The target is a lipocalin-like domain-containing protein from Pseudomonadota, possibly just one domain of it. The binding site spans several strands and nearby loops, mixing nonpolar and charged side chains.

Target sequence: MAKTEDLIGSWRMKAWTRTAVATGETTDALGPAPIGYIAYHSCGRMMATVFRGNRLPPGDRPWTVEEKAALFDDMLAYVASYRLEGDRVIHEVDGSWNPKWQGALERPFTLAGERLVISGAPGTDPATGEEVIYRMEFTKD

Starting binder, a helical minibinder of 64 residues: MEEVNFEDLSPEEQERYDRLLKVLKKLLKEEPDGAEDVKKLMKFYAAKIKGSFSRRAREILENQ

Computed backbone of the complex, before any changes:
Amino acid sequence: MAKTEDLIGSWRMKAWTRTAVATGETTDALGPAPIGYIAYHSCGRMMATVFRGNRLPPGDRPWTVEEKAALFDDMLAYVASYRLEGDRVIHEVDGSWNPKWQGALERPFTLAGERLVISGAPGTDPATGEEVIYRMEFTKD
Amino acid sequence: MEEVNFEDLSPEEQERYDRLLKVLKKLLKEEPDGAEDVKKLMKFYAAKIKGSFSRRAREILENQ
């Protein structure tokens, strides 16, 4: 059974996948090499920040609305408090880059040694608008 | 996520959860290295979506 002290520390993202509810097909949410971390602090706060690998400026000029939207879709960022309830970690979100990621997020998780996997309720693929299951895998860093 | 009874959901919502269960069953079969992660997610939904959905989810889990 996982304890809070087992979560404390910095966890580096290995993979973030989306599985489409309609088709069962799985893709990488931020491409093959996402860069990011989830950190759990002993004070009860957690922070998560992840970016697509090799994010580039869209151009050397003011960016269009579409270009800014694409940059918004290439990342995840939120801050929360946390607690454990059995096989779920509860993230009580204080602030988020995406307002749909707010409130008490119930996260089924697996913690084995230095491997942490966090799953989520279905969300929306920003490229297709389709319902997806998120799966975020981390290693202790 | 609040607990709901599957039989009280609209037909559209029932179809949505039927597809979800089908996808979770597929992942369980096709991703053996991640099977424990999928089982935990399936248990989570079975606890929240009662009625025939929960029964079907538990039957899948018992056959693993």
């Amino acid at each position: 059974m996982a304890k809070t002290e087992d979560l404390i520390g910095s966890w580096r993202m290995k993979a973030w996948t989306r599985t489409a509810v309609a088709t069962g097909e799985t893709t990488d949410a931020l491409g093959p090499a996402p860069i990011g971390y989830i950190a759990y602090h002993s004070c009860g706060r957690m922070m998560a920040t992840v970016f697509r690998g090799n994010r580039l400026p869209p151009g050397d000029r003011p960016w269009t609305v579409e270009e800014k939207a694409a940059l918004f879709d290439d990342m995840l960022a939120y801050v929360a408090s946390y607690r454990l309830e059995g096989d779920r970690v509860i993230h009580e979100v204080d602030g988020s880059w995406n307002p749909k990621w707010q409130g008490a997020l119930e996260r089924p998780f697996t913690l084995a040694g230095e491997r942490l996997v966090i799953s989520g309720a279905p969300g929306t693929d920003p490229a297709t608008g389709e319902e997806v299951i998120y799966r975020m895998e981390f290693t202790k860093d | 996520m609040e607990e709901v009874n599957f039989e009280d959901l609209s037909p559209e919502e029932q179809e949505r959860y039927d597809r979800l269960l089908k996808v979770l069953k597929k992942l369980l079969k096709e991703e053996p290295d991640g099977a424990e992660d999928v089982k935990k997610l399936m248990k989570f939904y079975a606890a929240k979506i009662k009625g025939s959905f929960s029964r079907r989810a538990r039957e899948i889990l018992e056959n693993q």

All structures and binding outcomes here are computed, not measured. Each design mutates the parent, the best binder so far, and mutated positions always belong to the binder.

## Design 1

Binder K26, in helix 1, hydrogen-bonds to the backbone of target G24. What does K to R at position 26 do?

Prediction: The mutation is predicted to be harmless, and the parent stays. Arginine keeps the bond and also rests against G24, suggesting that either long, basic side chain serves.

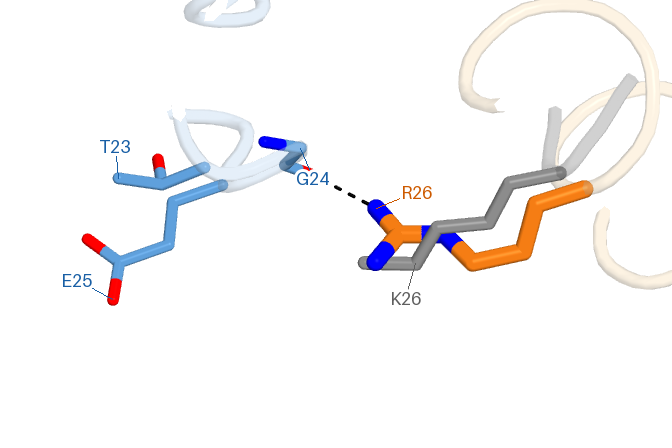
K to R at position 26 near target T23, G24 and E25, with the old side chain gray, the new one orange and target residues blue. Here and below, any dashes link polar atoms that lie close in one sampled model; some don't hold up in repeat predictions, and the text doesn't count them.

## Design 2

Binder L20, in helix 1, touches target V21 and I133, while A47, in helix 2, has no steady partner. What about L to I at position 20 with A to D at position 47?

Prediction: The pair is predicted to boost binding and is carried forward. I20 keeps only V21, D47 grazes target R88, and binder K43 gains a salt bridge to target D87. An acid near R88 may help, but neither mutation is tested alone.

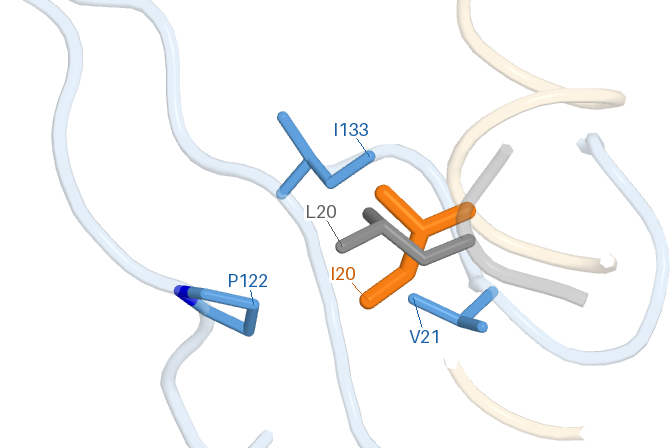
L to I at position 20 beside target V21, P122 and I133.

## Design 3

Binder G34, in helix 2, scarcely reaches target R115 and R135. How does G to E at position 34 fare?

Prediction: It is predicted to be helpful and joins the parent. Glutamate lies against R135 and forms a salt bridge, probably supplying charge complementarity that glycine cannot.

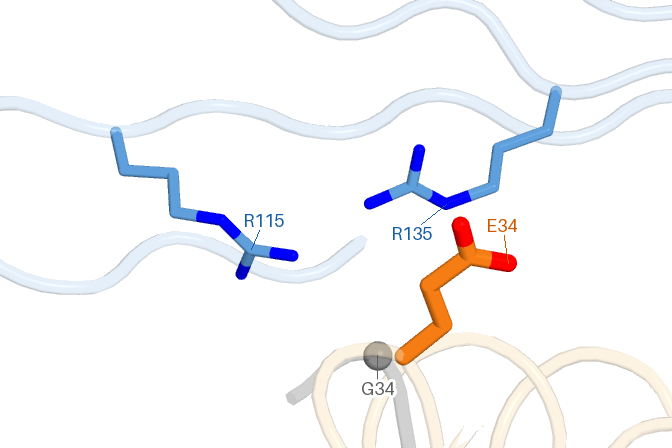
G to E at position 34 near target R115 and R135.

## Design 4

In helix 1, binder L24 contacts target I133, and L27 brushes target T19 and T26. What follows from L to P at position 24 and L to I at position 27?

Prediction: Binding is predicted to diminish sharply, so the parent stays. The model finds no reliable placement for this binder. Proline probably disrupts the helix, though its effect is not isolated.

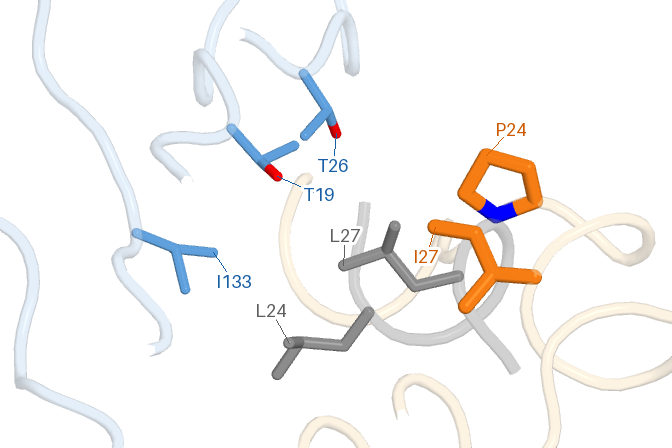
L to P at position 24 and L to I at position 27, laid onto the parent's pose by target T19, T26 and I133.

## Design 5

In helix 2, binder D37 hydrogen-bonds to target T110, touches V117 and forms salt bridges with R115 and R135. Binder D47 now pairs with target R88. What does D to E at both positions 37 and 47 do?

Prediction: Lengthening both acids is predicted to be harmful and is not kept. The salt bridges survive, but the T110 bond goes, as does a contact between binder K40 and target D87. The shorter acid may fit position 37 better.

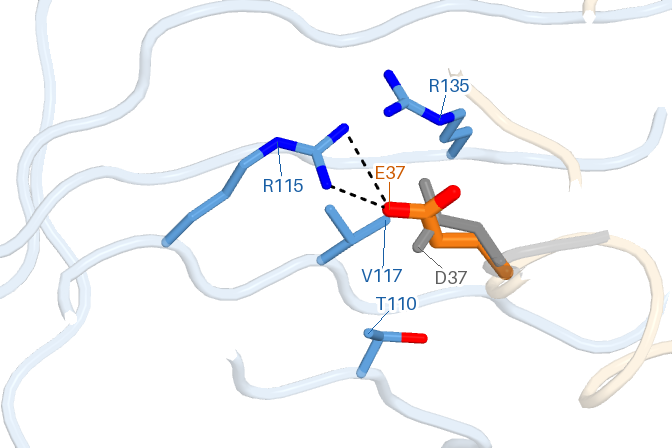
D to E at position 37 among target T110, R115, V117 and R135.

## Design 6

Binder K43, in helix 2, pairs with target D87, while N63, in helix 3, has no stable contact. What about K to R at position 43 and N to Q at position 63?

Prediction: Predicted binding is essentially unchanged, and the parent stays. R43 retains the salt bridge, so either positive side chain seems adequate.

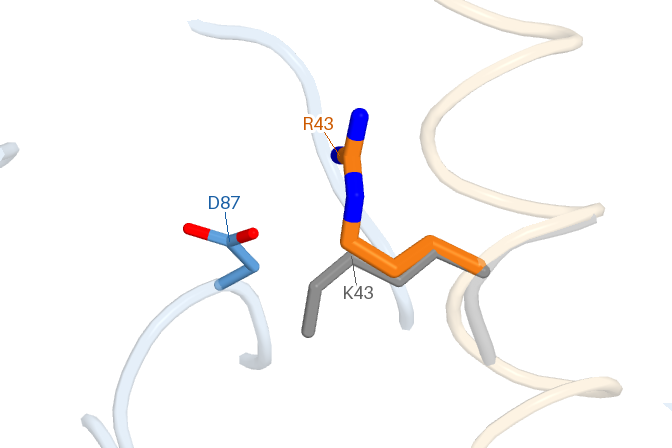
K to R at position 43 beside target D87.

## Design 7

Binder I20 touches target V21, and D37 engages target T110, R115, V117 and R135. How do I to K at position 20 and D to P at position 37 fare?

Prediction: They are predicted to be very harmful and are dropped. K20 gains a salt bridge to target E131, but P37 loses the hydrogen bond and both arginine bridges. Those losses, and perhaps a distorted helix, likely outweigh the gain.

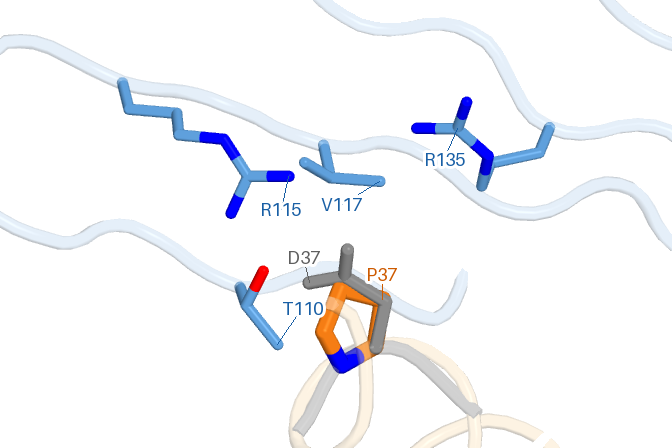
D to P at position 37 among target T110, R115, V117 and R135.

## Design 8

In helix 2, binder F44 rests on target R88, E106 and P108, and binder K48 pairs with E106. What comes of F to Y at position 44 and K to M at position 48?

Prediction: This combination is predicted to diminish binding and is set aside. Both residues lose E106, and binder D47 loses its bridge to R88. Weaker charge pairing is a plausible cause.

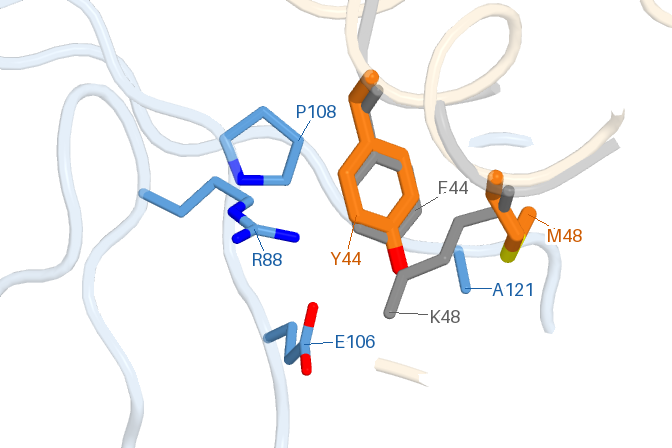
F to Y at position 44 and K to M at position 48 near target R88, E106, P108 and A121.

## Design 9

Binder V23, in helix 1, contacts target V21 and G24, while F44 covers target R88, E106 and P108. What if V to A at position 23 accompanies F to Y at position 44?

Prediction: The effect is predicted to be harmful, and the parent stays. A23 only skims the target, Y44 adds a hydrogen bond to E106, and binder K43 loses its bridge to target D87. The new bond apparently cannot repay the losses.

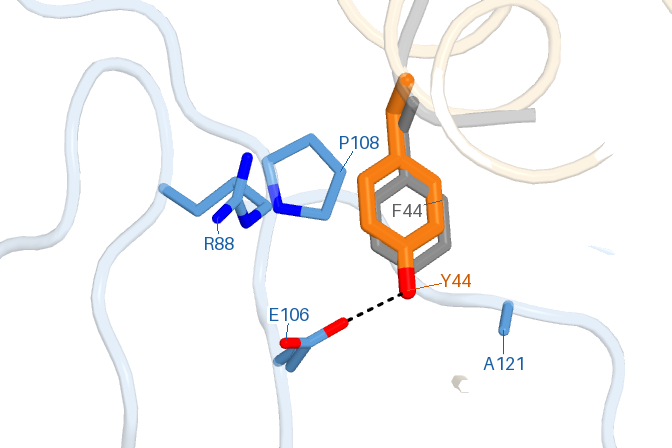
F to Y at position 44 near target R88, E106, P108 and A121.

## Design 10

Binder L27 grazes target T19 and T26, and D37 bonds with target T110, R115 and R135. What about L to Y at position 27 with D to E at position 37?

Prediction: Together they are predicted to diminish binding greatly and are discarded. Y27 hardly meets T19, and E37 again keeps its bridges but loses the hydrogen bond. Binder E34 stops packing against R135, and binder K48 nears the like-charged target R88. The larger side chains may unsettle the fit.

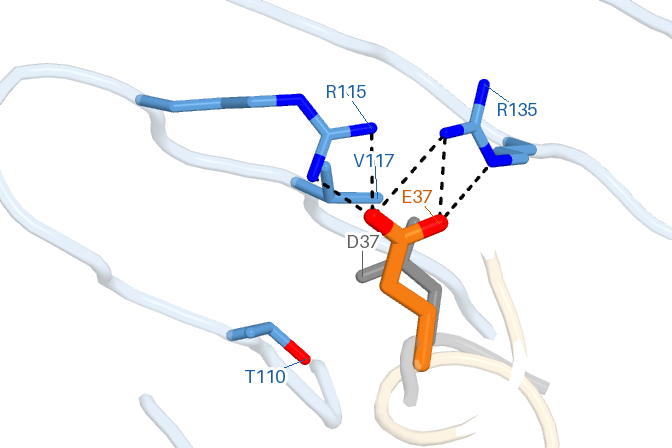
D to E at position 37 beside target T110, R115, V117 and R135.

## Design 11

Binder Y45, in helix 2, leans on target P122, while A57, in helix 3, has no steady partner. What do Y to L at position 45 and A to M at position 57 do?

Prediction: They are predicted to boost binding, giving a new parent. L45 only brushes P122, and M57 makes no lasting contact. Binder M1 and F44 gain target A121, and binder I20 gains P122, while contacts with target D87 and S119 disappear. A smaller residue at 45 may let the binder settle against this loop, though the mutations are not separated.

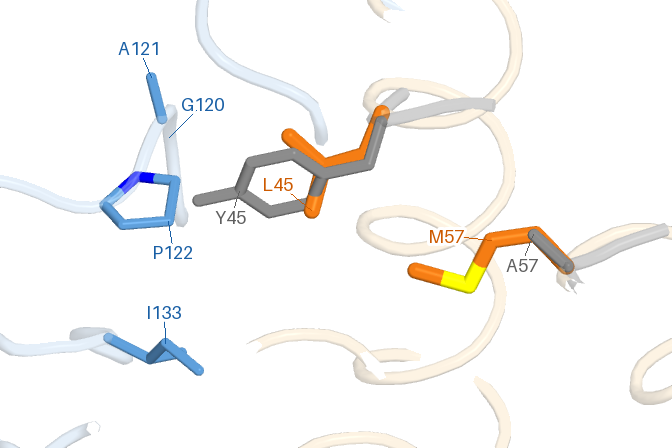
Y to L at position 45 and A to M at position 57, with target G120, A121, P122 and I133.

## Design 12

Binder V23 now touches target V21, G24 and I133, and D47 pairs with target R88. How do V to L at position 23 and D to Y at position 47 fare?

Prediction: The pair is predicted to be harmful and is not kept. L23 trades G24 for target T19, Y47 touches R88 without a salt bridge, and binder M1 loses its backbone hydrogen bond to target E106. The lost polar contacts may be responsible.

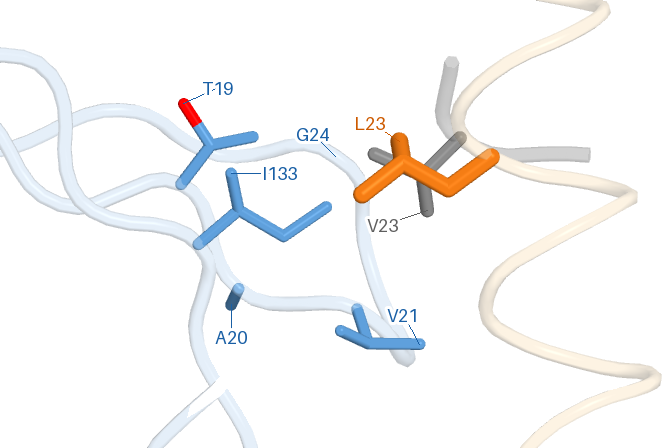
V to L at position 23 near target T19, V21, G24 and I133.

## Design 13

Binder K26 bonds to the backbone of target G24, and K50, in a binder loop, lacks a stable contact. What about K to R at position 26 with K to P at position 50?

Prediction: These mutations are predicted to be harmless, and the parent stays. R26 merely grazes target T23 and G24, suggesting that the hydrogen bond is dispensable. The loop seems to tolerate proline.

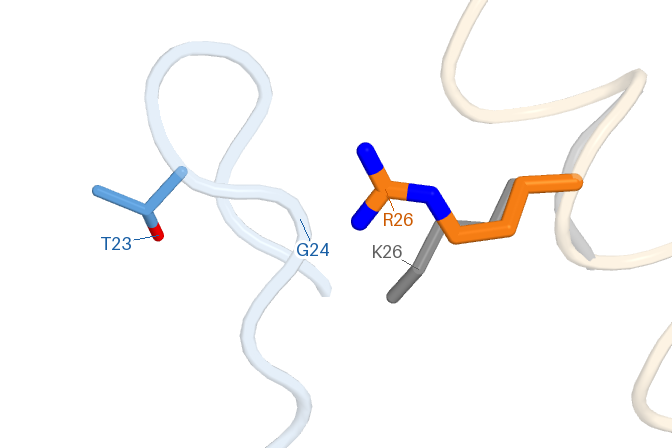
K to R at position 26 beside target T23 and G24.

## Design 14

Binder R16, in helix 1, forms a salt bridge with target E131, and L45 skims target P122. What follows from R to M at position 16 and L to W at position 45?

Prediction: Binding is predicted to diminish steeply, so neither is kept. M16 touches E131 without pairing charges, and W45 lies against target A121 and P122. The lost bridge, the added bulk or both could explain this.

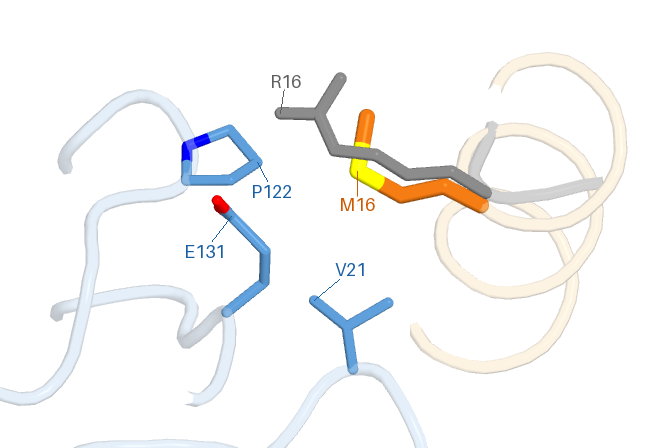
R to M at position 16 near target V21, P122 and E131.

## Design 15

Binder K26 hydrogen-bonds to target G24, while E31, in a binder loop, has no steady partner. What do K to R at position 26 and E to L at position 31 do?

Prediction: The predicted effect is neutral, leaving the parent in place. R26 keeps the bond, and L31 makes no lasting contact, which probably explains why little changes.

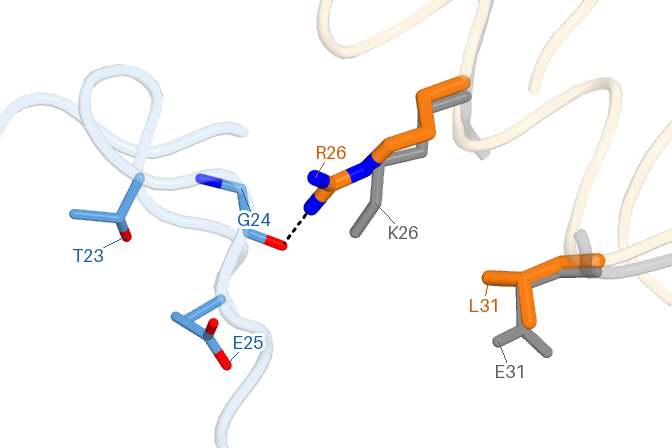
K to R at position 26 and E to L at position 31, with target T23, G24 and E25.

## Design 16

Binder V23 contacts target V21, G24 and I133, and L27 now rests on target T19. What about V to I at position 23 and L to M at position 27?

Prediction: This design is predicted to be harmless but does not replace the parent. I23 keeps V21 and G24 but loses I133, and M27 leaves T19. The contacts do not explain why these losses cost so little.

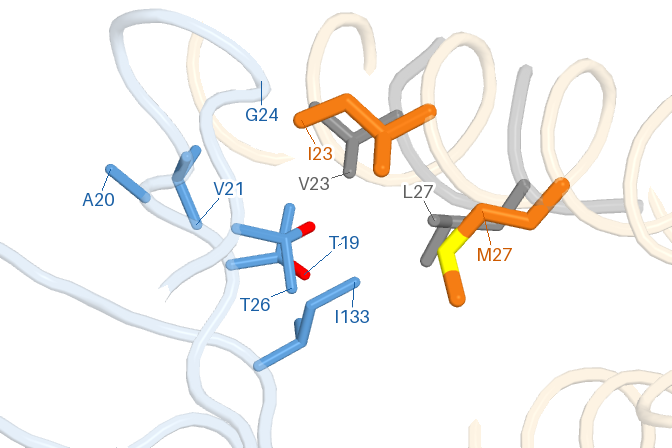
V to I at position 23 and L to M at position 27 near target T19, V21, G24 and I133.

## Design 17

In helix 2, binder E36 touches target T110, and F44 covers target R88, E106, P108 and A121. How do E to T at position 36 and F to K at position 44 fare?

Prediction: They are predicted to be severely harmful and are dropped. No trustworthy bound arrangement emerges. A likely reason is that lysine removes the ring's packing and puts positive charge beside R88, though T36 may contribute.

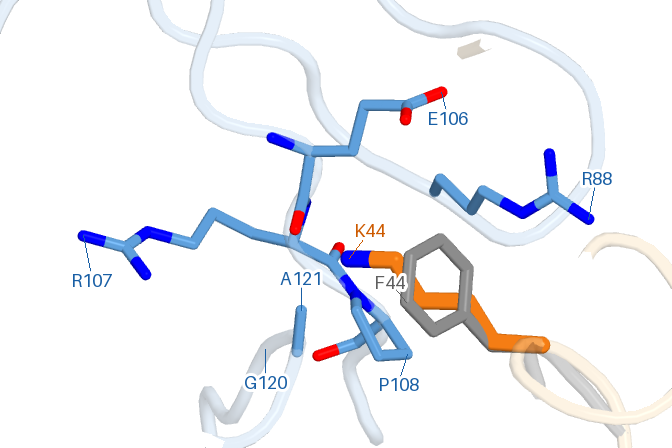
F to K at position 44, laid onto the parent's pose by target R88, E106, P108 and A121.

## Design 18

Binder D37 bonds with target T110, R115 and R135, and D47 pairs with target R88. What comes of D to Y at position 37 and D to R at position 47?

Prediction: The mutations are predicted to diminish binding greatly, and the parent stays. Y37 contacts target V117, S119 and R135 and hydrogen-bonds to the backbone of target Y134, while R47 pairs with target D87. These gains apparently cannot replace the bridges to the target's arginines.

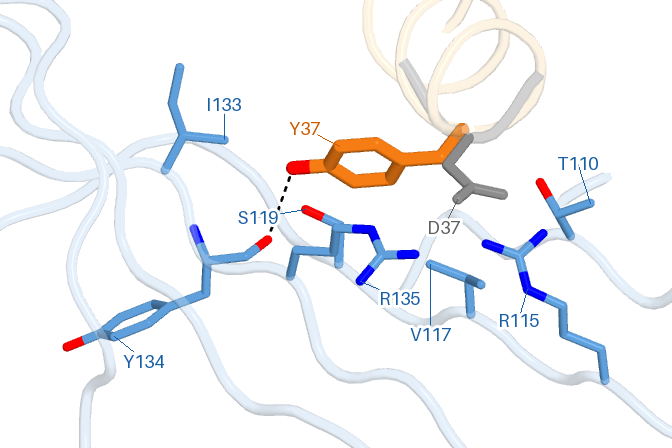
D to Y at position 37 among target T110, R115, V117, S119, Y134 and R135.

## The overall best

Design 11 is the best, and is predicted to bind far better than the start. It carries L to I at position 20, G to E at position 34, Y to L at position 45, A to D at position 47 and A to M at position 57.

Final sequence: MEEVNFEDLSPEEQERYDRILKVLKKLLKEEPDEAEDVKKLMKFLADKIKGSFSRRMREILENQ

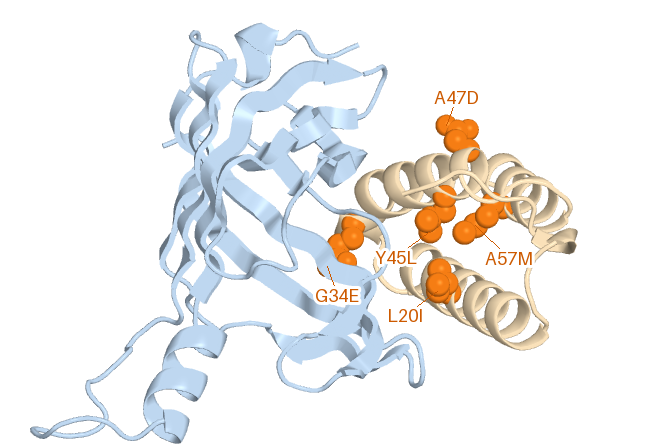
The final complex, with the target pale blue, the binder pale orange and side chains that differ from the start as orange spheres.

## What does this target want from a binder?

The predictions favor acids on helix 2 facing the target's arginines: E34 at R135, D37 at R115 and R135, and D47 at R88. Only the benefit of E34 is isolated. They also favor keeping binder R16 and K48 opposite target E131 and E106.

For packing, they favor phenylalanine at binder position 44 over target P108, and branched nonpolar residues at 20, 23 and 24 along target V21 and I133. Leucine at 45 is favored, at least alongside M57. Binder positions 26, 31, 43, 50 and 63 tolerate the mutations tried.

Judging from paired mutations, the predictions argue against proline in the interface helices, any tested replacement of binder D37 or F44, and removal of the charges at 16, 47 or 48. An added contact alone is a poor guide to better predicted binding.